Side-chain choices for a minibinder against a Morganellaceae DUF2726 protein

How can a binder cover nonpolar side chains without stranding the polar groups beside them? This site on a DUF2726 domain-containing protein from Morganellaceae sets leucine, isoleucine and valine among acids, lysines and a serine-rich loop, and a 66-residue minibinder meets it with two helices and their connecting loop. All structures and binding outcomes here, however plausible, are computed rather than measured.

Target sequence: MSYLKQQFLTEEESKLLVILQENVKGNYHVFCKVRLSEFLYSSQKMGSSEFFNEFEIVNTITLPFAIYDTLENHLVAVVSFKKTIEKANLLENQDIKVIHLTMLKDALTNSELSNVYSDSF

Starting binder: MSEEEKLRRLRELGETMERFVERGGRVLSSNRRSEERKLEIVSDILAEFLDVAAEELRRIARGEPS

Every edit is in the binder. Each mutant is compared with the parent sequence, meaning the best design so far, and only an edit that improves on it is carried forward.

1. Might the mutant with R to D at position 37 be expected to bind the target more poorly? Prediction: No; binding should be similar. In the binder's second helix, arginine forms a salt bridge with target E11 and a hydrogen bond to S14. Aspartate finds no lasting partner, and binder R33 loses its bridge to target E22. A new pairing of binder E40 with target K15 may compensate.

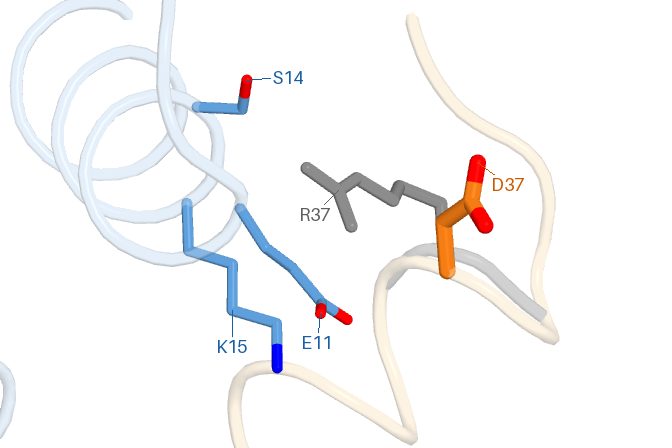
R to D at position 37, with the old side chain gray, the new one orange, and target E11, S14 and K15 blue. These views use one predicted model apiece and draw its polar contacts as dashes; the text counts only contacts that most of the models share.

2. Does R to N at position 23 weaken or strengthen modelled binding? Prediction: Neither; it holds steady. This first-helix arginine lies against target N23, L108 and Y117, bridges to D119, and hydrogen-bonds to S114 and the N110 backbone. Asparagine gives up those polar links but keeps the packing and bonds to the target's L108 backbone, which may offset the loss.

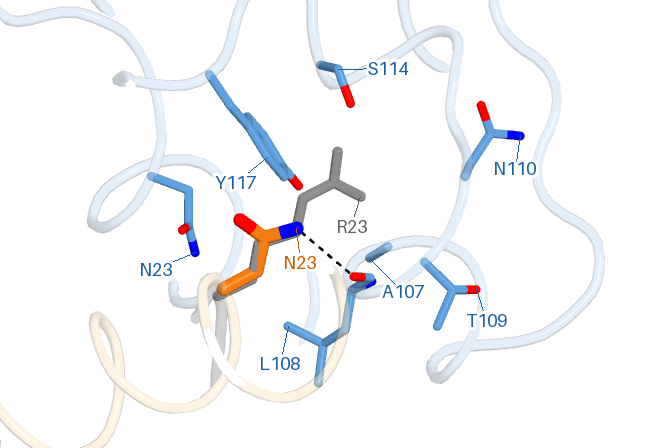
R to N at position 23, with target N23, L108, N110, S114 and Y117.

3. With R to K at position 37, is the binder expected to become less sticky? Prediction: No, about equally sticky. Lysine keeps the positive charge, yet loses the bridge to target E11 and only grazes S14. Arginine's polar contacts here seem dispensable.

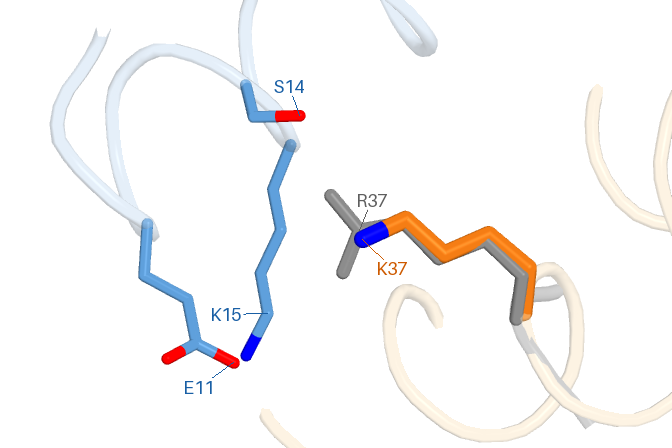
R to K at position 37, with target E11, S14 and K15.

4. Rank E to H at position 22 against the parent sequence: which should bind more strongly? Prediction: Neither; they look equivalent. The first-helix glutamate hydrogen-bonds to target S120 but sits near the like charge of D119. Histidine removes that repulsion and bonds to the target's S118 backbone instead, while binder R26 lets go of S118. Gains and losses may cancel.

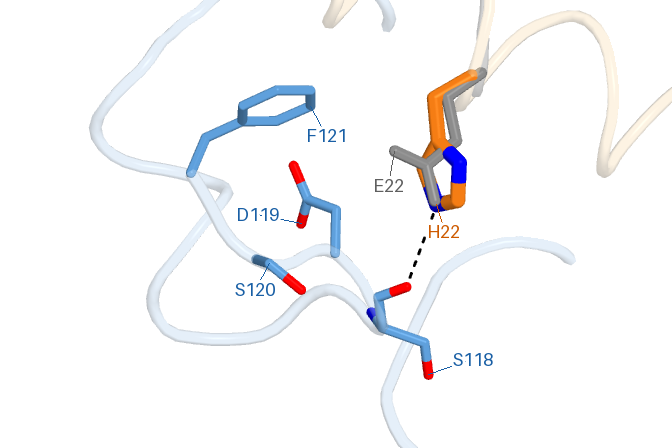
E to H at position 22, with target S118, D119, S120 and F121.

5. Might E to K at position 22 be expected to impair binding? Prediction: No; binding should be similar. Although opposite in charge to target D119, lysine forms no salt bridge and merely brushes D119 and F121. Relief from repulsion perhaps balances the lost hydrogen bonding to target S120.

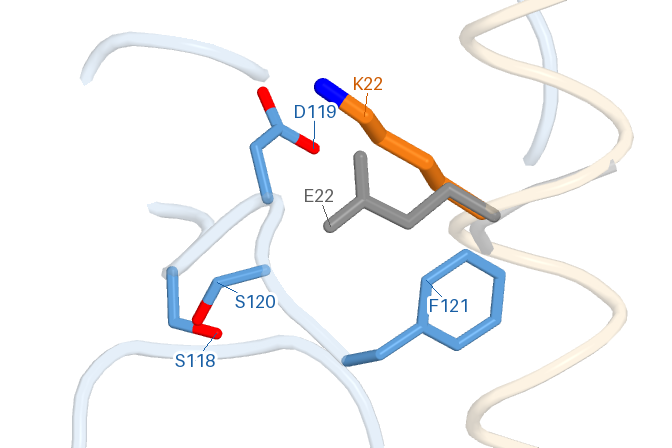
E to K at position 22, beside target S118 through F121.

6. Does R to Q at position 23 weaken or strengthen modelled binding? Prediction: It weakens it greatly. Like asparagine, glutamine stays against target N23, L108 and Y117 while losing the links to N110, S114 and D119. However, this longer amide makes no replacement bond to the L108 backbone. A side-chain bond to this stretch of target backbone may therefore matter more than charge.

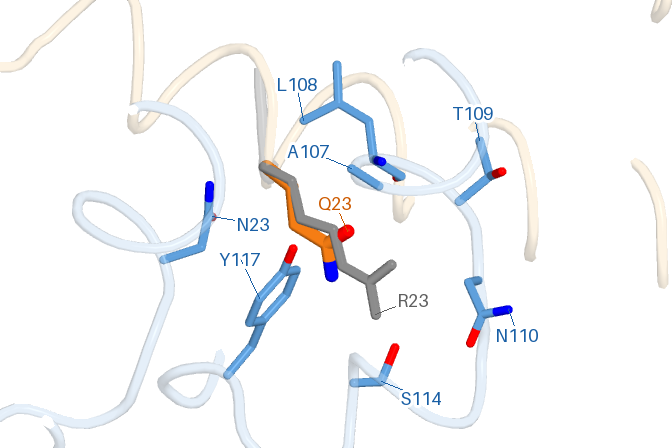
R to Q at position 23, with target N23, L108, N110, S114 and Y117.

7. With V to E at position 27, is the binder expected to become less sticky? Prediction: Yes, much less sticky. Valine, in the first helix, rests against target I19 and E22. The mutant cannot be placed reliably, so its contacts are unknown, but a carboxylate would plausibly be unwelcome between a nonpolar side chain and another acid.

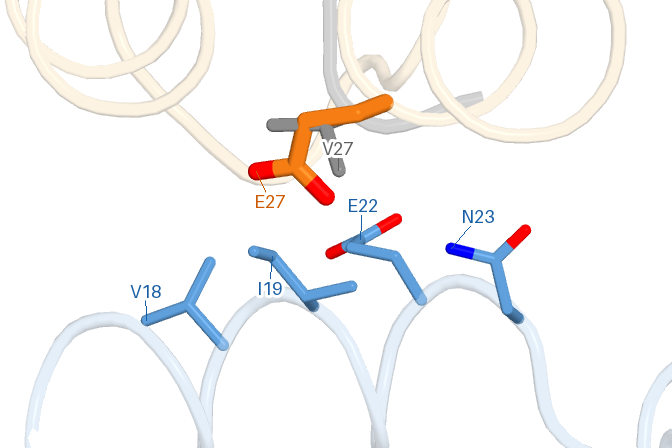
V to E at position 27, with target V18, I19, E22 and N23.

8. Rank R to Y at position 37 against the parent sequence: which should bind more strongly? Prediction: Neither stands out. Tyrosine trades the bonds to target E11 and S14 for glancing contact with S14, K15 and V18, while binder E40 gains a bridge to target K15. The ring apparently finds little surface to cover.

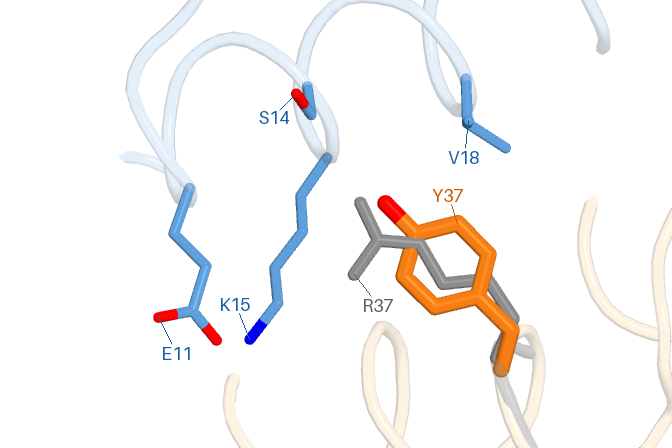
R to Y at position 37, with target E11, S14, K15 and V18.

9. Might the mutant with R to F at position 23 be expected to bind more poorly? Prediction: Yes, much poorer binding is expected. No dependable bound arrangement emerges. Phenylalanine's ring cannot hydrogen-bond to the target backbone as arginine does at N110 and asparagine at L108, which fits the idea that packing alone is insufficient here.

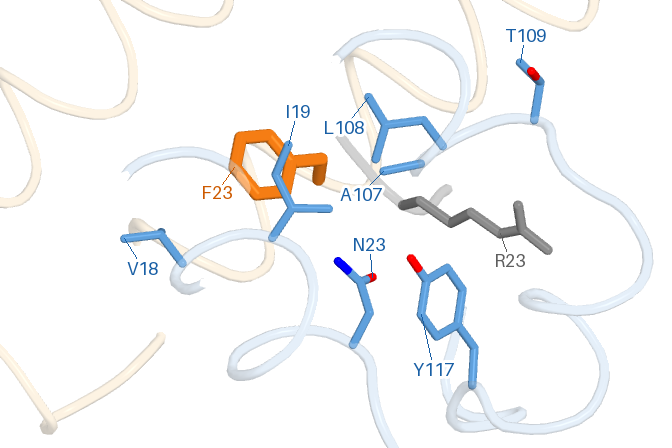
R to F at position 23, with target I19, N23, L108 and Y117.

10. Does R to E at position 37 weaken or strengthen modelled binding? Prediction: Neither; it is steady. Glutamate loses the bonds to target E11 and S14 and just skims V18. With basic, acidic and aromatic residues faring alike, this position seems to contribute little.

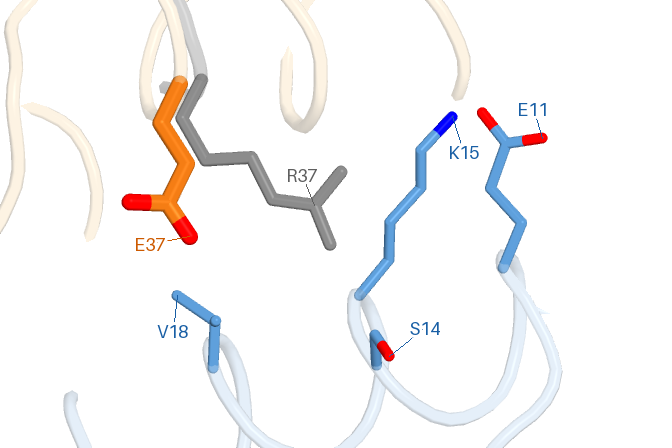
R to E at position 37, with target E11, S14, K15 and V18.

11. With I to M at position 45, should the binder become less sticky? Prediction: No, about as sticky as before. Isoleucine, in the second helix, sits against target L104, K105 and L108. Flexible, similarly nonpolar methionine keeps these neighbours and also reaches target I19, without evident benefit.

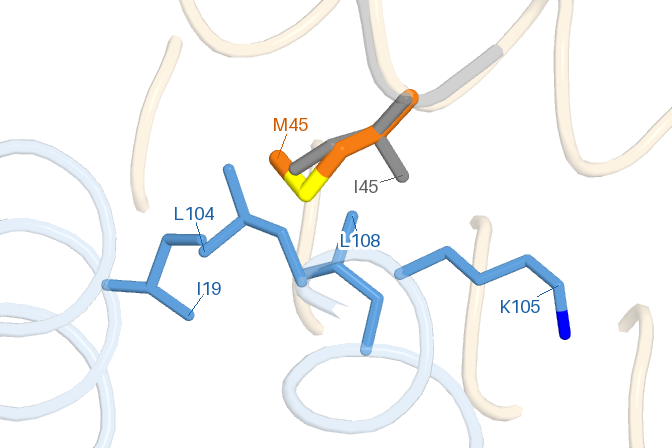
I to M at position 45, with target I19, L104, K105 and L108.

12. Rank T to A at position 16 against the parent sequence: which should bind more strongly? Prediction: The mutant appears stronger, and becomes the parent sequence. Either residue touches target T109 from the first helix, and binder F49 now also meets target K105. Alanine favors helices and is smaller, so it may steady the binder or let it settle closer.

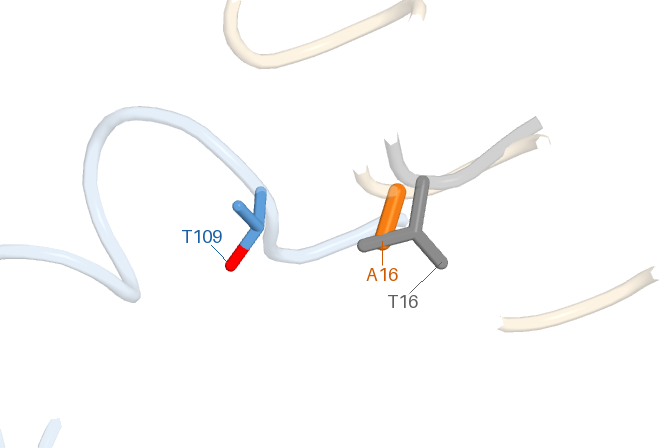
T to A at position 16, beside target T109.

13. Might R to F at position 26 be expected to impair binding? Prediction: Yes, severely. This first-helix arginine leans on target N23 and S118 and hydrogen-bonds to the S118 backbone. The mutant's placement is uncertain. Since the position 22 mutants lose this S118 contact without penalty, a rigid nonpolar ring in polar surroundings is a likelier cause than that loss alone.

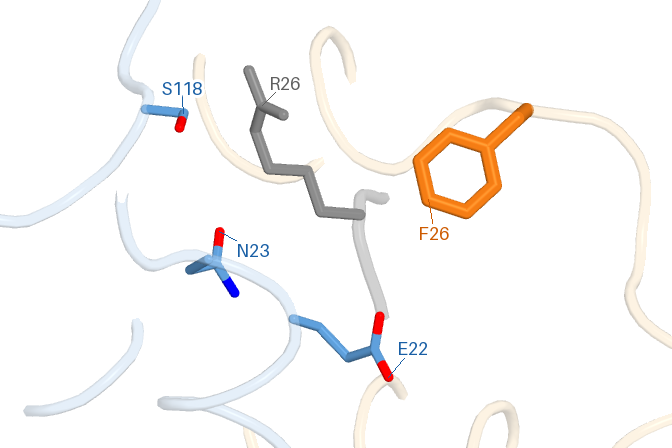
R to F at position 26, laid onto the parent's pose, with target E22, N23 and S118.

14. Does E to W at position 48 weaken or strengthen modelled binding? Prediction: It weakens it. In the current parent sequence, this second-helix glutamate hydrogen-bonds to the backbone of target L104 and K105. Tryptophan still touches M103 and K105 but cannot accept those bonds. Its bulk may also shift the interface, as binder A16 leaves target T109 and binder F49 and V52 leave target K105.

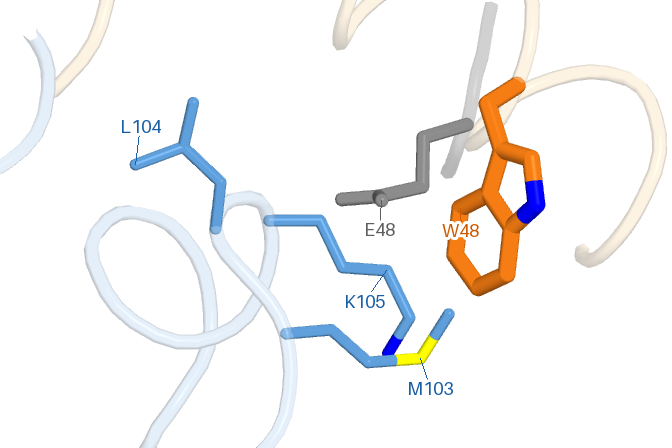
E to W at position 48, with target M103, L104 and K105.

15. With S to H at position 30, is the binder expected to become less sticky? Prediction: Yes, less sticky. Histidine preserves this loop serine's hydrogen bond to target E22, but binder R33 loses its hold on target V18, Q21 and E22. The larger side chain may crowd the loop, at a cost that a new bridge from binder K38 to target E22 does not repay.

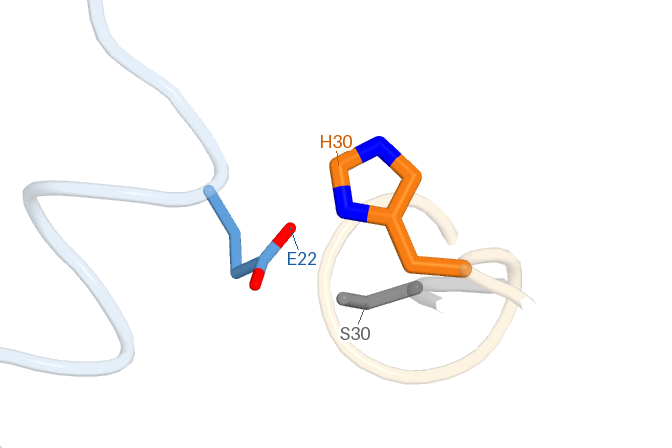
S to H at position 30, beside target E22.

16. Rank R to W at position 33 against the parent sequence: which should bind more strongly? Prediction: The mutant appears stronger, and its edit is carried forward. The loop arginine touches target V18, hydrogen-bonds to Q21 and bridges to E22. Tryptophan drops the Q21 bond and the bridge, lying against V18 and E22 while hydrogen-bonding to E22. Its broad ring and NH donor plausibly suit a patch that is partly nonpolar and partly acidic.

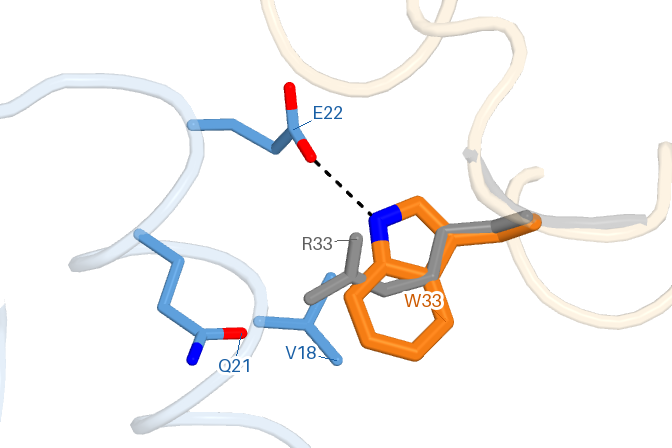
R to W at position 33, with target V18, Q21 and E22.

17. Might the mutant with I to A at position 45 be expected to bind more poorly? Prediction: No; it should bind better, and becomes the parent sequence. Alanine keeps contact with target L104 and K105 but no longer reaches I19 or L108, while binder R37 and E40 settle against target K15. The contacts do not clearly explain the gain; a steadier or more closely seated helix is possible.

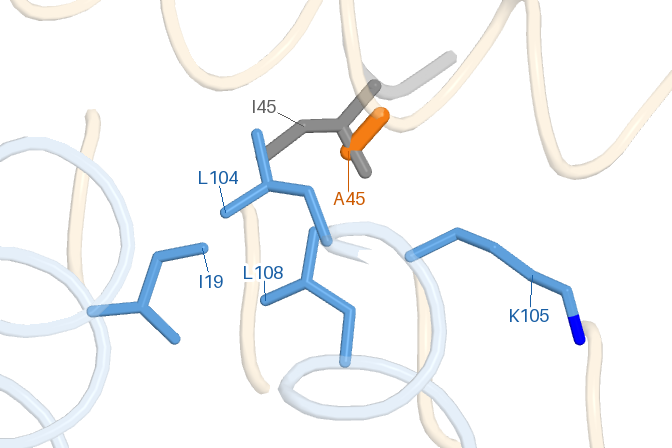
I to A at position 45, with target I19, L104, K105 and L108.

18. In this parent sequence, does E to K at position 22 weaken or strengthen modelled binding? Prediction: Neither; it is steady, so glutamate stays. Lysine exchanges contacts with target S120 and F121 for a hydrogen bond to the D119 backbone. Again, opposite charges yield no salt bridge.

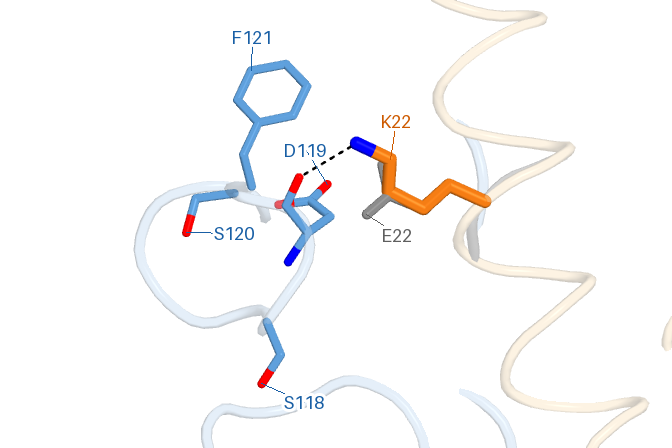
E to K at position 22, with target S118, D119, S120 and F121.

The best design overall combines T to A at position 16, R to W at position 33 and I to A at position 45. It is predicted to bind far better than the starting binder, with a confidently modelled interface.

Final binder: MSEEEKLRRLRELGEAMERFVERGGRVLSSNRWSEERKLEIVSDALAEFLDVAAEELRRIARGEPS

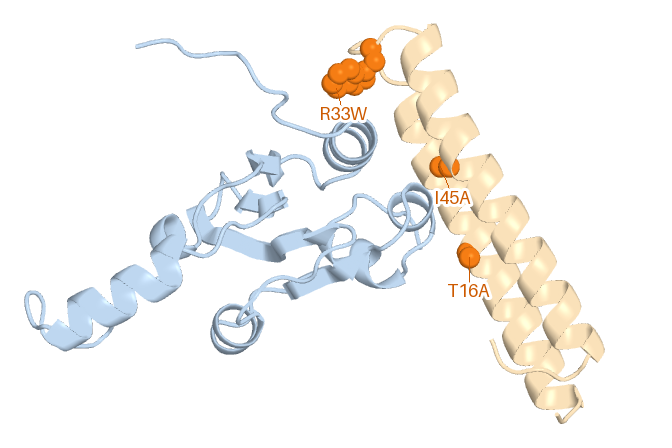
The final complex, with the target pale blue, the binder pale orange, and the changed side chains A16, W33 and A45 as orange spheres.

What does this target want from a binder? In the first helix, the predictions favor a side chain at position 23 that bonds to the target backbone (arginine or asparagine), arginine at 26, and nonpolar valine at 27 against target I19. In the loop, they favor small serine at 30 and tryptophan at 33 around target E22. Alanine is preferred at binder positions 16 and 45, and glutamate at 48 for its bonds to the target backbone. Binder F20, I41 and F49 add packing and D44 pairs with target K15, though no mutant tests them.

Binder positions 22 and 37 tolerate every replacement tried, including charge reversal. The predictions argue most strongly against glutamine or phenylalanine at 23, phenylalanine at 26 and glutamate at 27, and they also disfavor the bulkier histidine at 30 and tryptophan at 48.